Interviewer: A tyrosine followed by a phenylalanine marks the helical end of our target, a bacterial AMP-binding enzyme C-terminal domain-containing protein.

The target reads: MFDADGQLIFVDRKKDMIKSGGENVPSVKVEGVILNDSRIANCAVVGLPHPLWSEAVTAFVTPKPGETVTAEEVIAHCRKSLGNYEVPKAVVILEQFPSTATGKIQKNVLRQMYAEYFADHSVHG

Our 93-residue starting minibinder reads: GALALAGYLRLDVRFPAGGVEIPLFFAMDLSGLDREERRRLRDRNVRIASNAFRVFVKQVREENGDDDDVAEEIRRNRREYRRSVREVRRALR

A model of the two together, with the target as the first chain:
């Protein structure tokens, strides 16, 4: 995750802190736990607007070729290692991430694309 | 589990080389959904597609300007976006 260049650390710390239910959740912490599952090729964790939590921790996950991963499995794995407020409220399985020509994951694009993902979650069920 | 995938939206420009590629993936679990649940899922996926297309247009214009070649690429991708929305609506009727 980290290299010797300060640029990765700077980007991660400034753009990847999620405030969910009044708690600060570093996205890299959640990403690290998710990537412990050997079936997962890549993941990106962001905060998405949520009517109850202000932001909801949300994970976008790509499986390795030939592997099958469900949102429920990722959430269950996260519960083993993360505090309740850090566990993703949703996991979205993707074939690939929006990325630059160099292959960098564009989290700002993911946040914009999925900005209204939780718009219907204002009603308690 | 997901029993069906509603659609896949690939938005891409053919210039400049290495532009923005935004895959849109609708993973839908149709098992046991009633009519209201299907409607909510349909509406959610349509909103995601709409937001993805809007972001795509903004990014393309910011990186490439707004000339006739860019407009043609946006029109091509708008047709793909509209096709994907129709597929989602059909799959979740």
């Amino acid at each position: 995750m980290f290299d010797a260049d300060g640029q990765l650390i700077f980007v991660d710390r400034k753009k990847d802190m999620i405030k969910s239910g009044g708690e600060n959740v570093p996205s890299v912490k959640v990403e690290g736990v998710i990537l412990n599952d050997s079936r997962i090729a890549n993941c990106a964790v962001v905060g998405l607007p949520h009517p109850l939590w202000s932001e909801a921790v949300t994970a976008f996950v790509t499986p390795k070729p030939g592997e099958t991963v469900t949102a429920e499995e990722v959430i269950a794995h996260c519960r083993k290692s993360l505090g309740n407020y850090e566990v993703p409220k949703a996991v979205v399985i993707l074939e690939q991430f929006p990325s630059t020509a160099t292959g960098k994951i564009q989290k700002n694009v993911l946040r914009q694309m999925y900005a209204e993902y939780f718009a219907d979650h204002s009603v308690h069920g | 589990g997901a029993l069906a995938l509603a659609g896949y939206l690939r938005l891409d420009v053919r210039f400049p080389a290495g532009g923005v590629e935004i895959p849109l993936f609708f993973a839908m679990d149709l098992s046991g959904l009633d009519r209201e649940e299907r409607r909510r899922l349909r509406d959610r996926n349509v909103r995601i597609a709409s937001n993805a297309f809007r972001v795509f247009v903004k990014q393309v214009r910011e990186e490439n300007g707004d000339d006739d070649d860019v407009a043609e690429e946006i029109r091509r991708n708008r047709r793909e976006y509209r096709r994907s929305v129709r597929e989602v609506r059909r799959a979740l009727r």

Designer: Every structure and binding effect we discuss is computed, not measured. Residue numbers above 93 always belong to the target. Each variant is compared with the best so far, the working design, which at the outset has no reliably predicted position on the target.

Interviewer: Would Y8H, F25P and R44I help or hurt the interaction?

Designer: Hurt, by prediction. Proline lacks the backbone NH that strands use for pairing, so it may disturb the binder's second strand, but there are no trustworthy contacts to judge from.

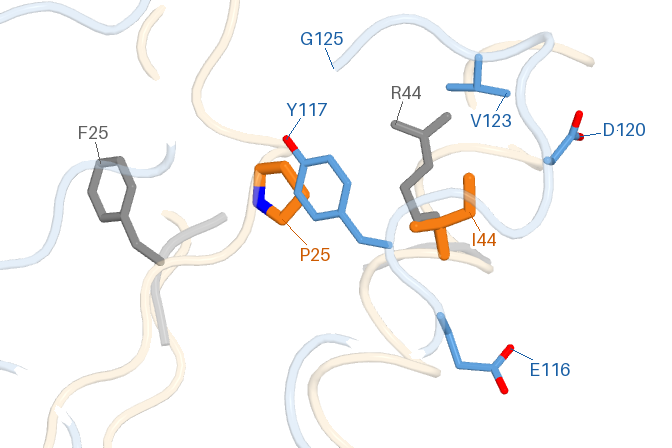
F25P and R44I near target E116, Y117 and D120, with old side chains gray, new ones orange and target residues blue. Throughout, dashed lines are the polar contacts of just the one model drawn; only those that persist from model to model count as bonds in the text.

Interviewer: Tell me whether F25D with I48T affects binding.

Designer: It seems to: predicted binding weakens. Hydrophobic residues in the second strand and first helix turn polar, though neither design docks clearly enough to show why that matters.

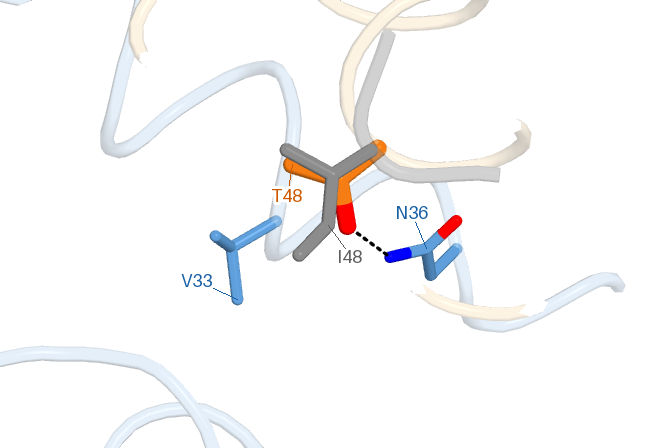
I48T with target V33 and N36.

Interviewer: Do G18A, I48V and V55Q give better affinity than the working design has?

Designer: No, poorer predicted affinity. A loop loses a flexible glycine and the first helix loses hydrophobic surface. The placement remains uncertain, and so does the cause.

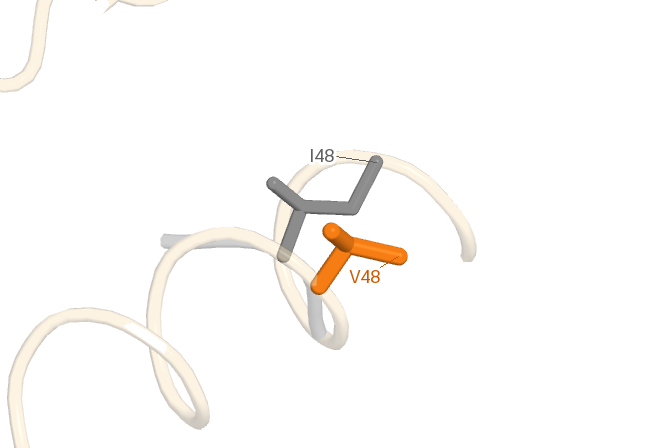
I48V, with no target residue close enough to draw.

Interviewer: How do F25Y and R44D change affinity?

Designer: They probably lower it, the prediction says. The strand gains a hydroxyl and a helix charge is reversed, again with no dependable interface to interpret.

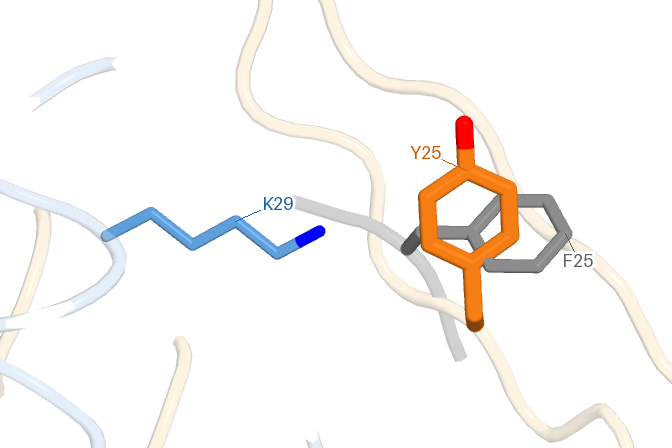
F25Y with target K29.

Interviewer: Were the binder to carry L9M, E21N and Q59L, how would it fare?

Designer: Likely far better, as modelled, and this becomes the working design. N21 in the second strand hydrogen-bonds to target S99, backbone to backbone. L59 in the first helix grazes T100 and V109, while M9 in the first strand makes no consistent contact. A backbone bond doesn't require asparagine, and no single mutation can take the credit.

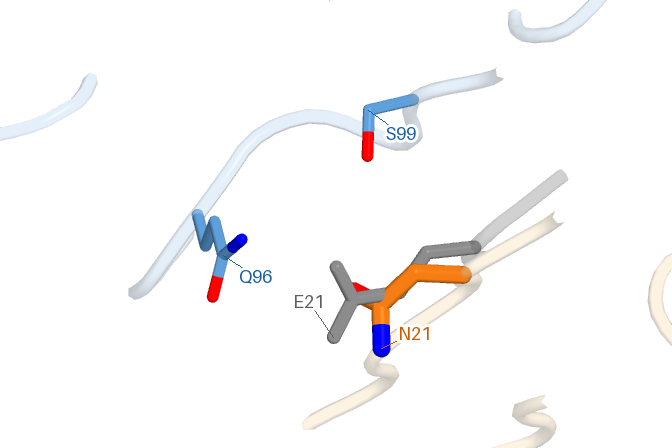
E21N beside target Q96 and S99.

Interviewer: Would F25L, R44E and I48T help or hurt?

Designer: Hurt badly, in the prediction. In the working design, R44 lies against target Y117 and hydrogen-bonds to it, I48 nestles against Y114 and Y117, and F25 brushes E95. The variant has no clear placement. A shorter, acidic glutamate and a small, polar threonine plausibly suit those tyrosines poorly.

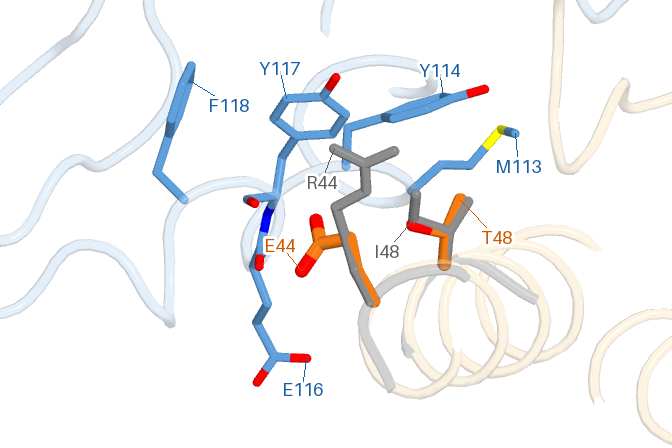
I48T and R44E overlaid near target M113, Y114, E116 and Y117.

Interviewer: Tell me whether A17E with R44F affects binding.

Designer: It seems to: modelled binding weakens sharply, and the docking becomes uncertain. Phenylalanine cannot supply R44's side-chain hydrogen bond to target Y117. The first strand also gains a charge where A17 skims A101, so either mutation could be responsible.

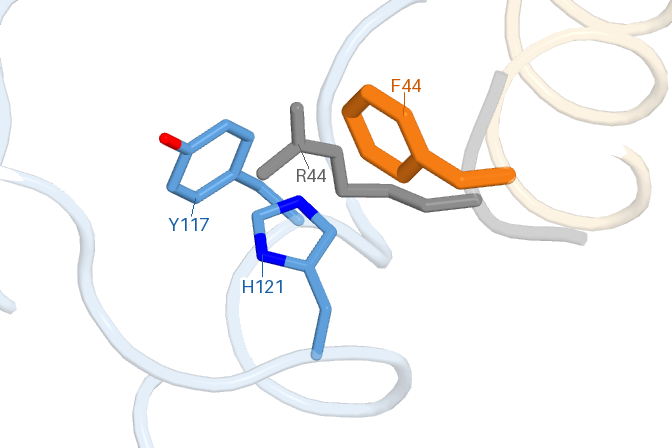
R44F near target Y117 and H121.

Interviewer: Do N21E, M28F and L59Q give better affinity?

Designer: No, much poorer computed affinity. Two of these restore starting residues. E21 loses the backbone bond to target S99, Q59 only brushes Q106 and V109, and strand position 28 stays out of contact. Although binder V55 now meets V109, R44 and I48 lose their hold on Y117, and R47 its bond to the E116 backbone. That suggests the whole helix shifts.

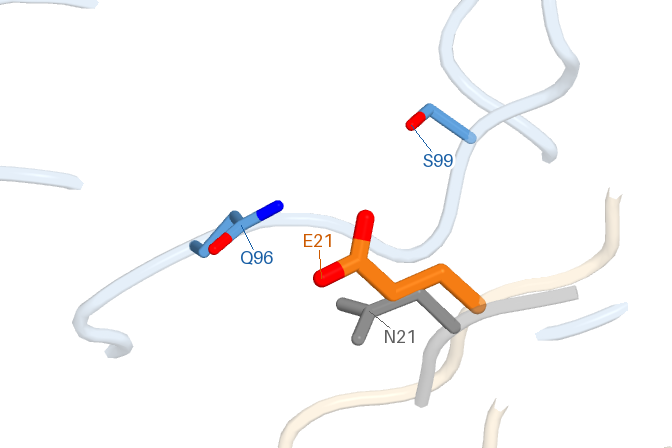
N21E beside target Q96 and S99.

Interviewer: How do S50R and D67S change affinity?

Designer: They are predicted to raise it, and both are carried forward. S50 in the first helix has no lasting contact, whereas the longer, positive arginine reaches target E116 and forms a salt bridge. That is the likelier explanation, since loop position 67 contacts nothing steadily on the target, but removing its negative charge could also contribute.

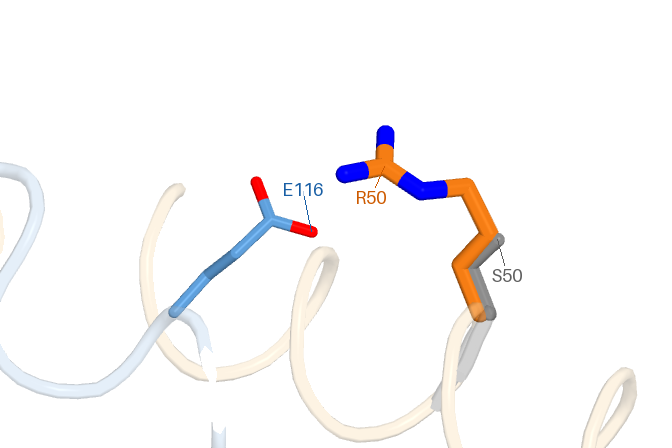
S50R with target E116.

Interviewer: Were the binder to carry R10Q and P23H, how would it fare?

Designer: Likely far worse, by prediction. Q10 gives up the first strand's light contact from R10 to target E95 and Q96, while H23 rests on Q96 as proline does. Losing a positive charge near E95 may matter, but these small contact changes don't explain so large a drop.

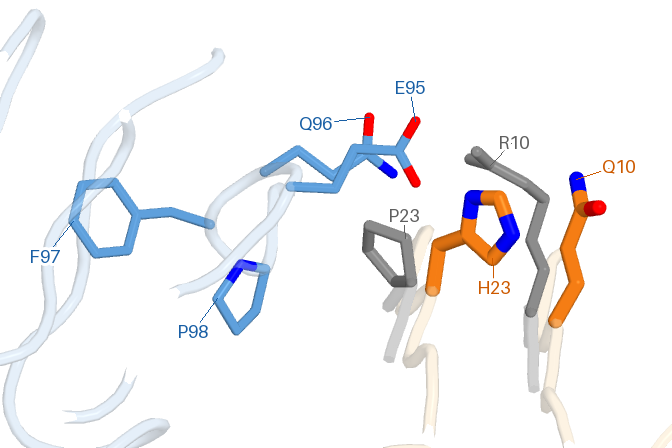
P23H and R10Q along target E95, Q96, F97 and P98.

Interviewer: Would P16D and G18K help or hurt?

Designer: Help, as computed, so both join the working design. Locally little changes: strand position 16 stays off the target, and loop position 18 still grazes A101. Elsewhere, binder R14 gains a hydrogen bond to Q96 and P23 settles against P98, while L24 and V55 leave M113. The benefit may come indirectly, from the strands adjusting their fit.

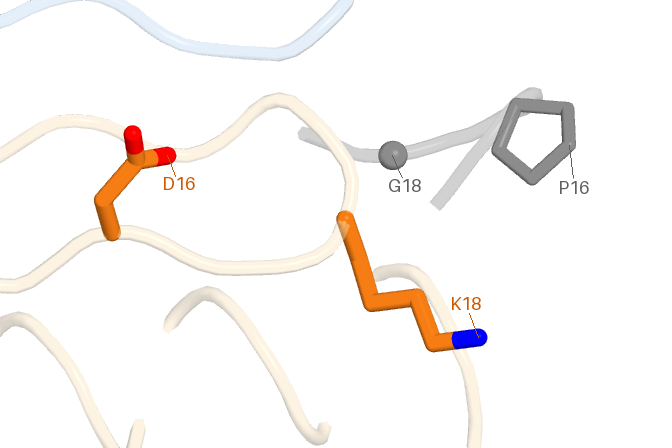
G18K and P16D, with no target residue close enough to draw.

Interviewer: Tell me whether G19M, V20I and R39G affect binding.

Designer: They seem to: expected binding weakens greatly. Loop residue 19 loses its backbone bond with target A101, and strand residue 20 its light touch on S99 and T100. Binder R14 also lets go of Q96, and F25 of L94. Glycine may permit a turn that methionine resists, while a new glycine at 39, outside the interface, could loosen the helix.

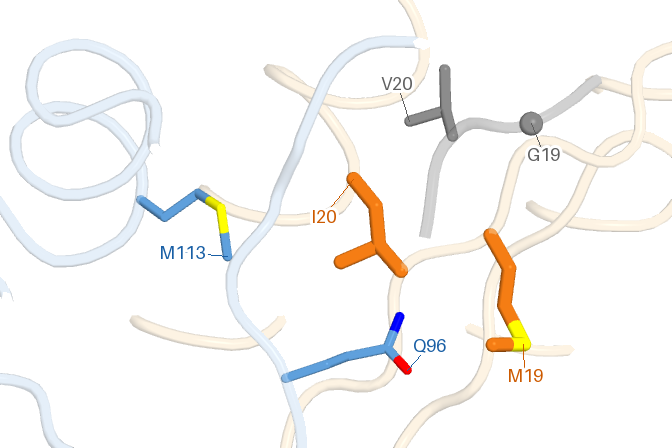
G19M and V20I with target Q96 and M113.

Interviewer: Do F25V, L59F and E63Q give better affinity?

Designer: No, about equal predicted affinity, so the working design stands. In the helix, F59 presses on target T100 and V109, Q63 meets A101 and T102 and hydrogen-bonds to the A101 backbone, and K58 bonds to Q112. The smaller V25 keeps E95 but loses L94. Gains and losses may cancel, or the new contacts may add little.

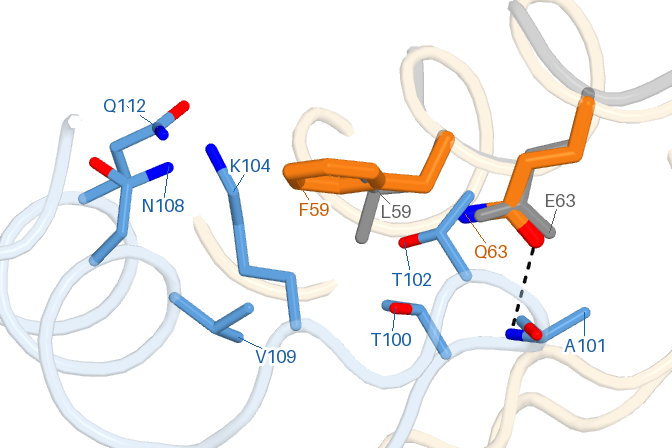
L59F and E63Q near target T100, A101, T102 and V109.

Interviewer: How does L33M change affinity?

Designer: It probably leaves it unchanged, as modelled, and isn't kept. Neither hydrophobic side chain engages the target from this loop. Binder V55 gains contact with M113 while F25 loses L94, with no evident net effect.

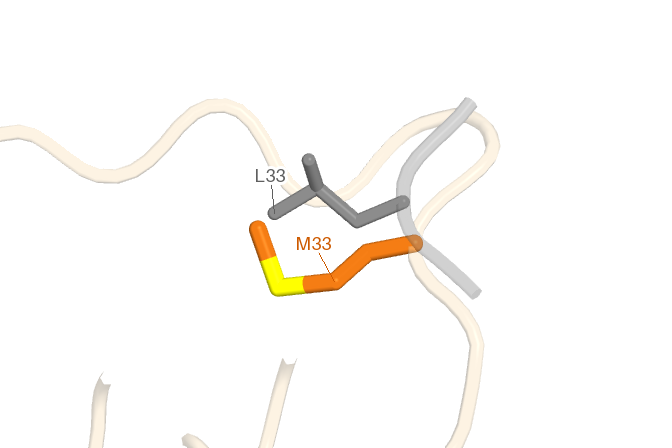
L33M, with no target residue close enough to draw.

Interviewer: Were the binder to carry R47H, I48L and V55R, how would it fare?

Designer: Likely far worse, with no reliable predicted placement. All three sit on the helix's binding face. R47 hydrogen-bonds to the backbone of target E116 and lies along E116 and A119, I48 fits against Y114 and Y117, and V55 meets Q112. Histidine may lack the reach, leucine may have an unsuitable shape, or arginine may crowd the interface; these can't be separated.

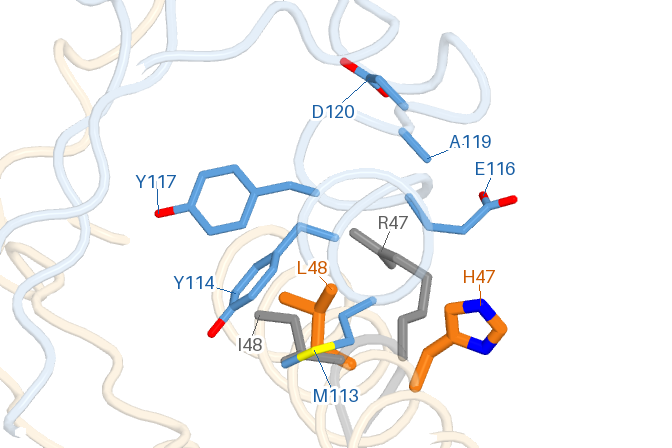
R47H and I48L near target Y114, E116, Y117 and A119.

Interviewer: Would E63K help or hurt?

Designer: Help, the prediction says, and it is carried forward. E63 in the helix skims target T100 and A101, while lysine makes no persistent contact. Binder I22 gains packing against V109, even as G19 and N21 lose their backbone bonds to A101 and S99. The charge reversal may favor a slightly different seating, and those backbone bonds appear dispensable here.

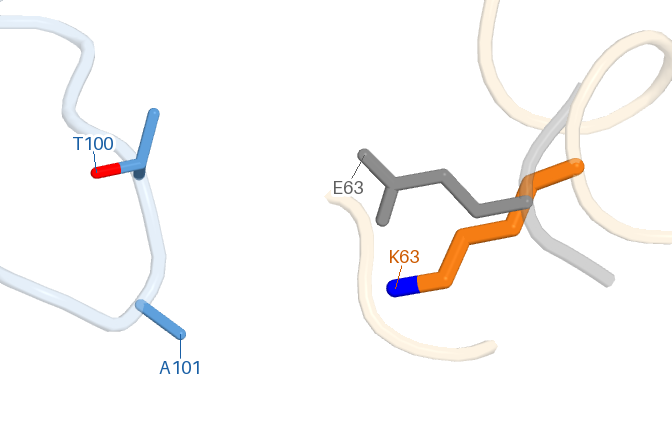
E63K near target T100 and A101.

Interviewer: Tell me whether R10K with R44Y affects binding.

Designer: It seems to: predicted binding weakens severely, and the binder has no clear position. R10 in the working design forms a salt bridge with target E95, and R44 rests on Y117 while hydrogen-bonding to its side chain and backbone. Lysine keeps the charge and tyrosine can hydrogen-bond, but perhaps neither reproduces the geometry of arginine's flat, multi-donor tip.

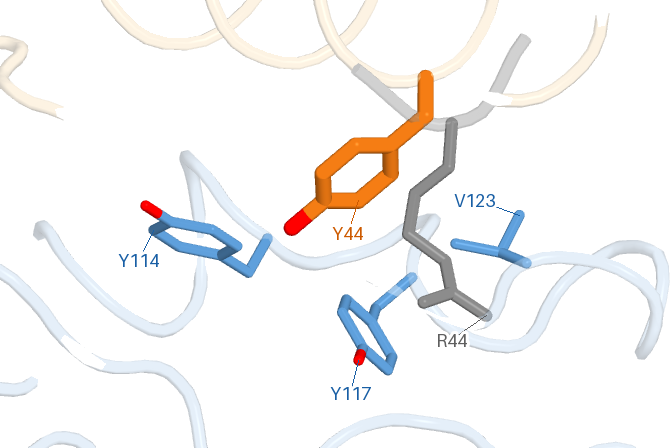
R44Y near target Y114, Y117 and V123.

Interviewer: Which design comes out best overall?

Designer: The one carrying L9M, P16D, G18K, E21N, S50R, Q59L, E63K and D67S. It is predicted to bind far better than the start, with a confidently modelled interface.

Its sequence is: GALALAGYMRLDVRFDAKGVNIPLFFAMDLSGLDREERRRLRDRNVRIARNAFRVFVKLVREKNGDSDDVAEEIRRNRREYRRSVREVRRALR

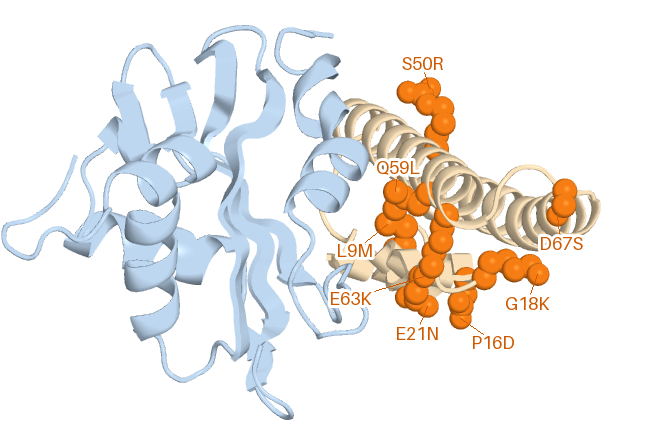
The final complex, with the target pale blue, the binder pale orange and side chains that differ from the start as orange spheres.

Interviewer: What does this target want from a binder?

Designer: The predictions favor a helix laid against the target's helical end. On the binder, that means arginine at 44 to hydrogen-bond with Y117, isoleucine at 48 against Y114 and Y117, and arginines at 47 and 50 for the backbone and charge of E116. Compact N51 and A52 cover M113, and V55 meets Q112.

They also favor strands that engage the target from L94 to P98. Binder R10 pairs with E95 and R14 hydrogen-bonds to Q96, while the rings of P23 and F25 lie along that stretch and hydrophobic I22 reaches V109 and M113.

They argue against replacing R10, R44 or I48, even with similar residues: every variant that does so fares worse, though always alongside other mutations. The same caution applies to G19, P23, R47 and V55. Nor do they reward contacts for their own sake, since extra packing around target T100 to T102, accompanied by a smaller residue at binder position 25, brings no predicted gain.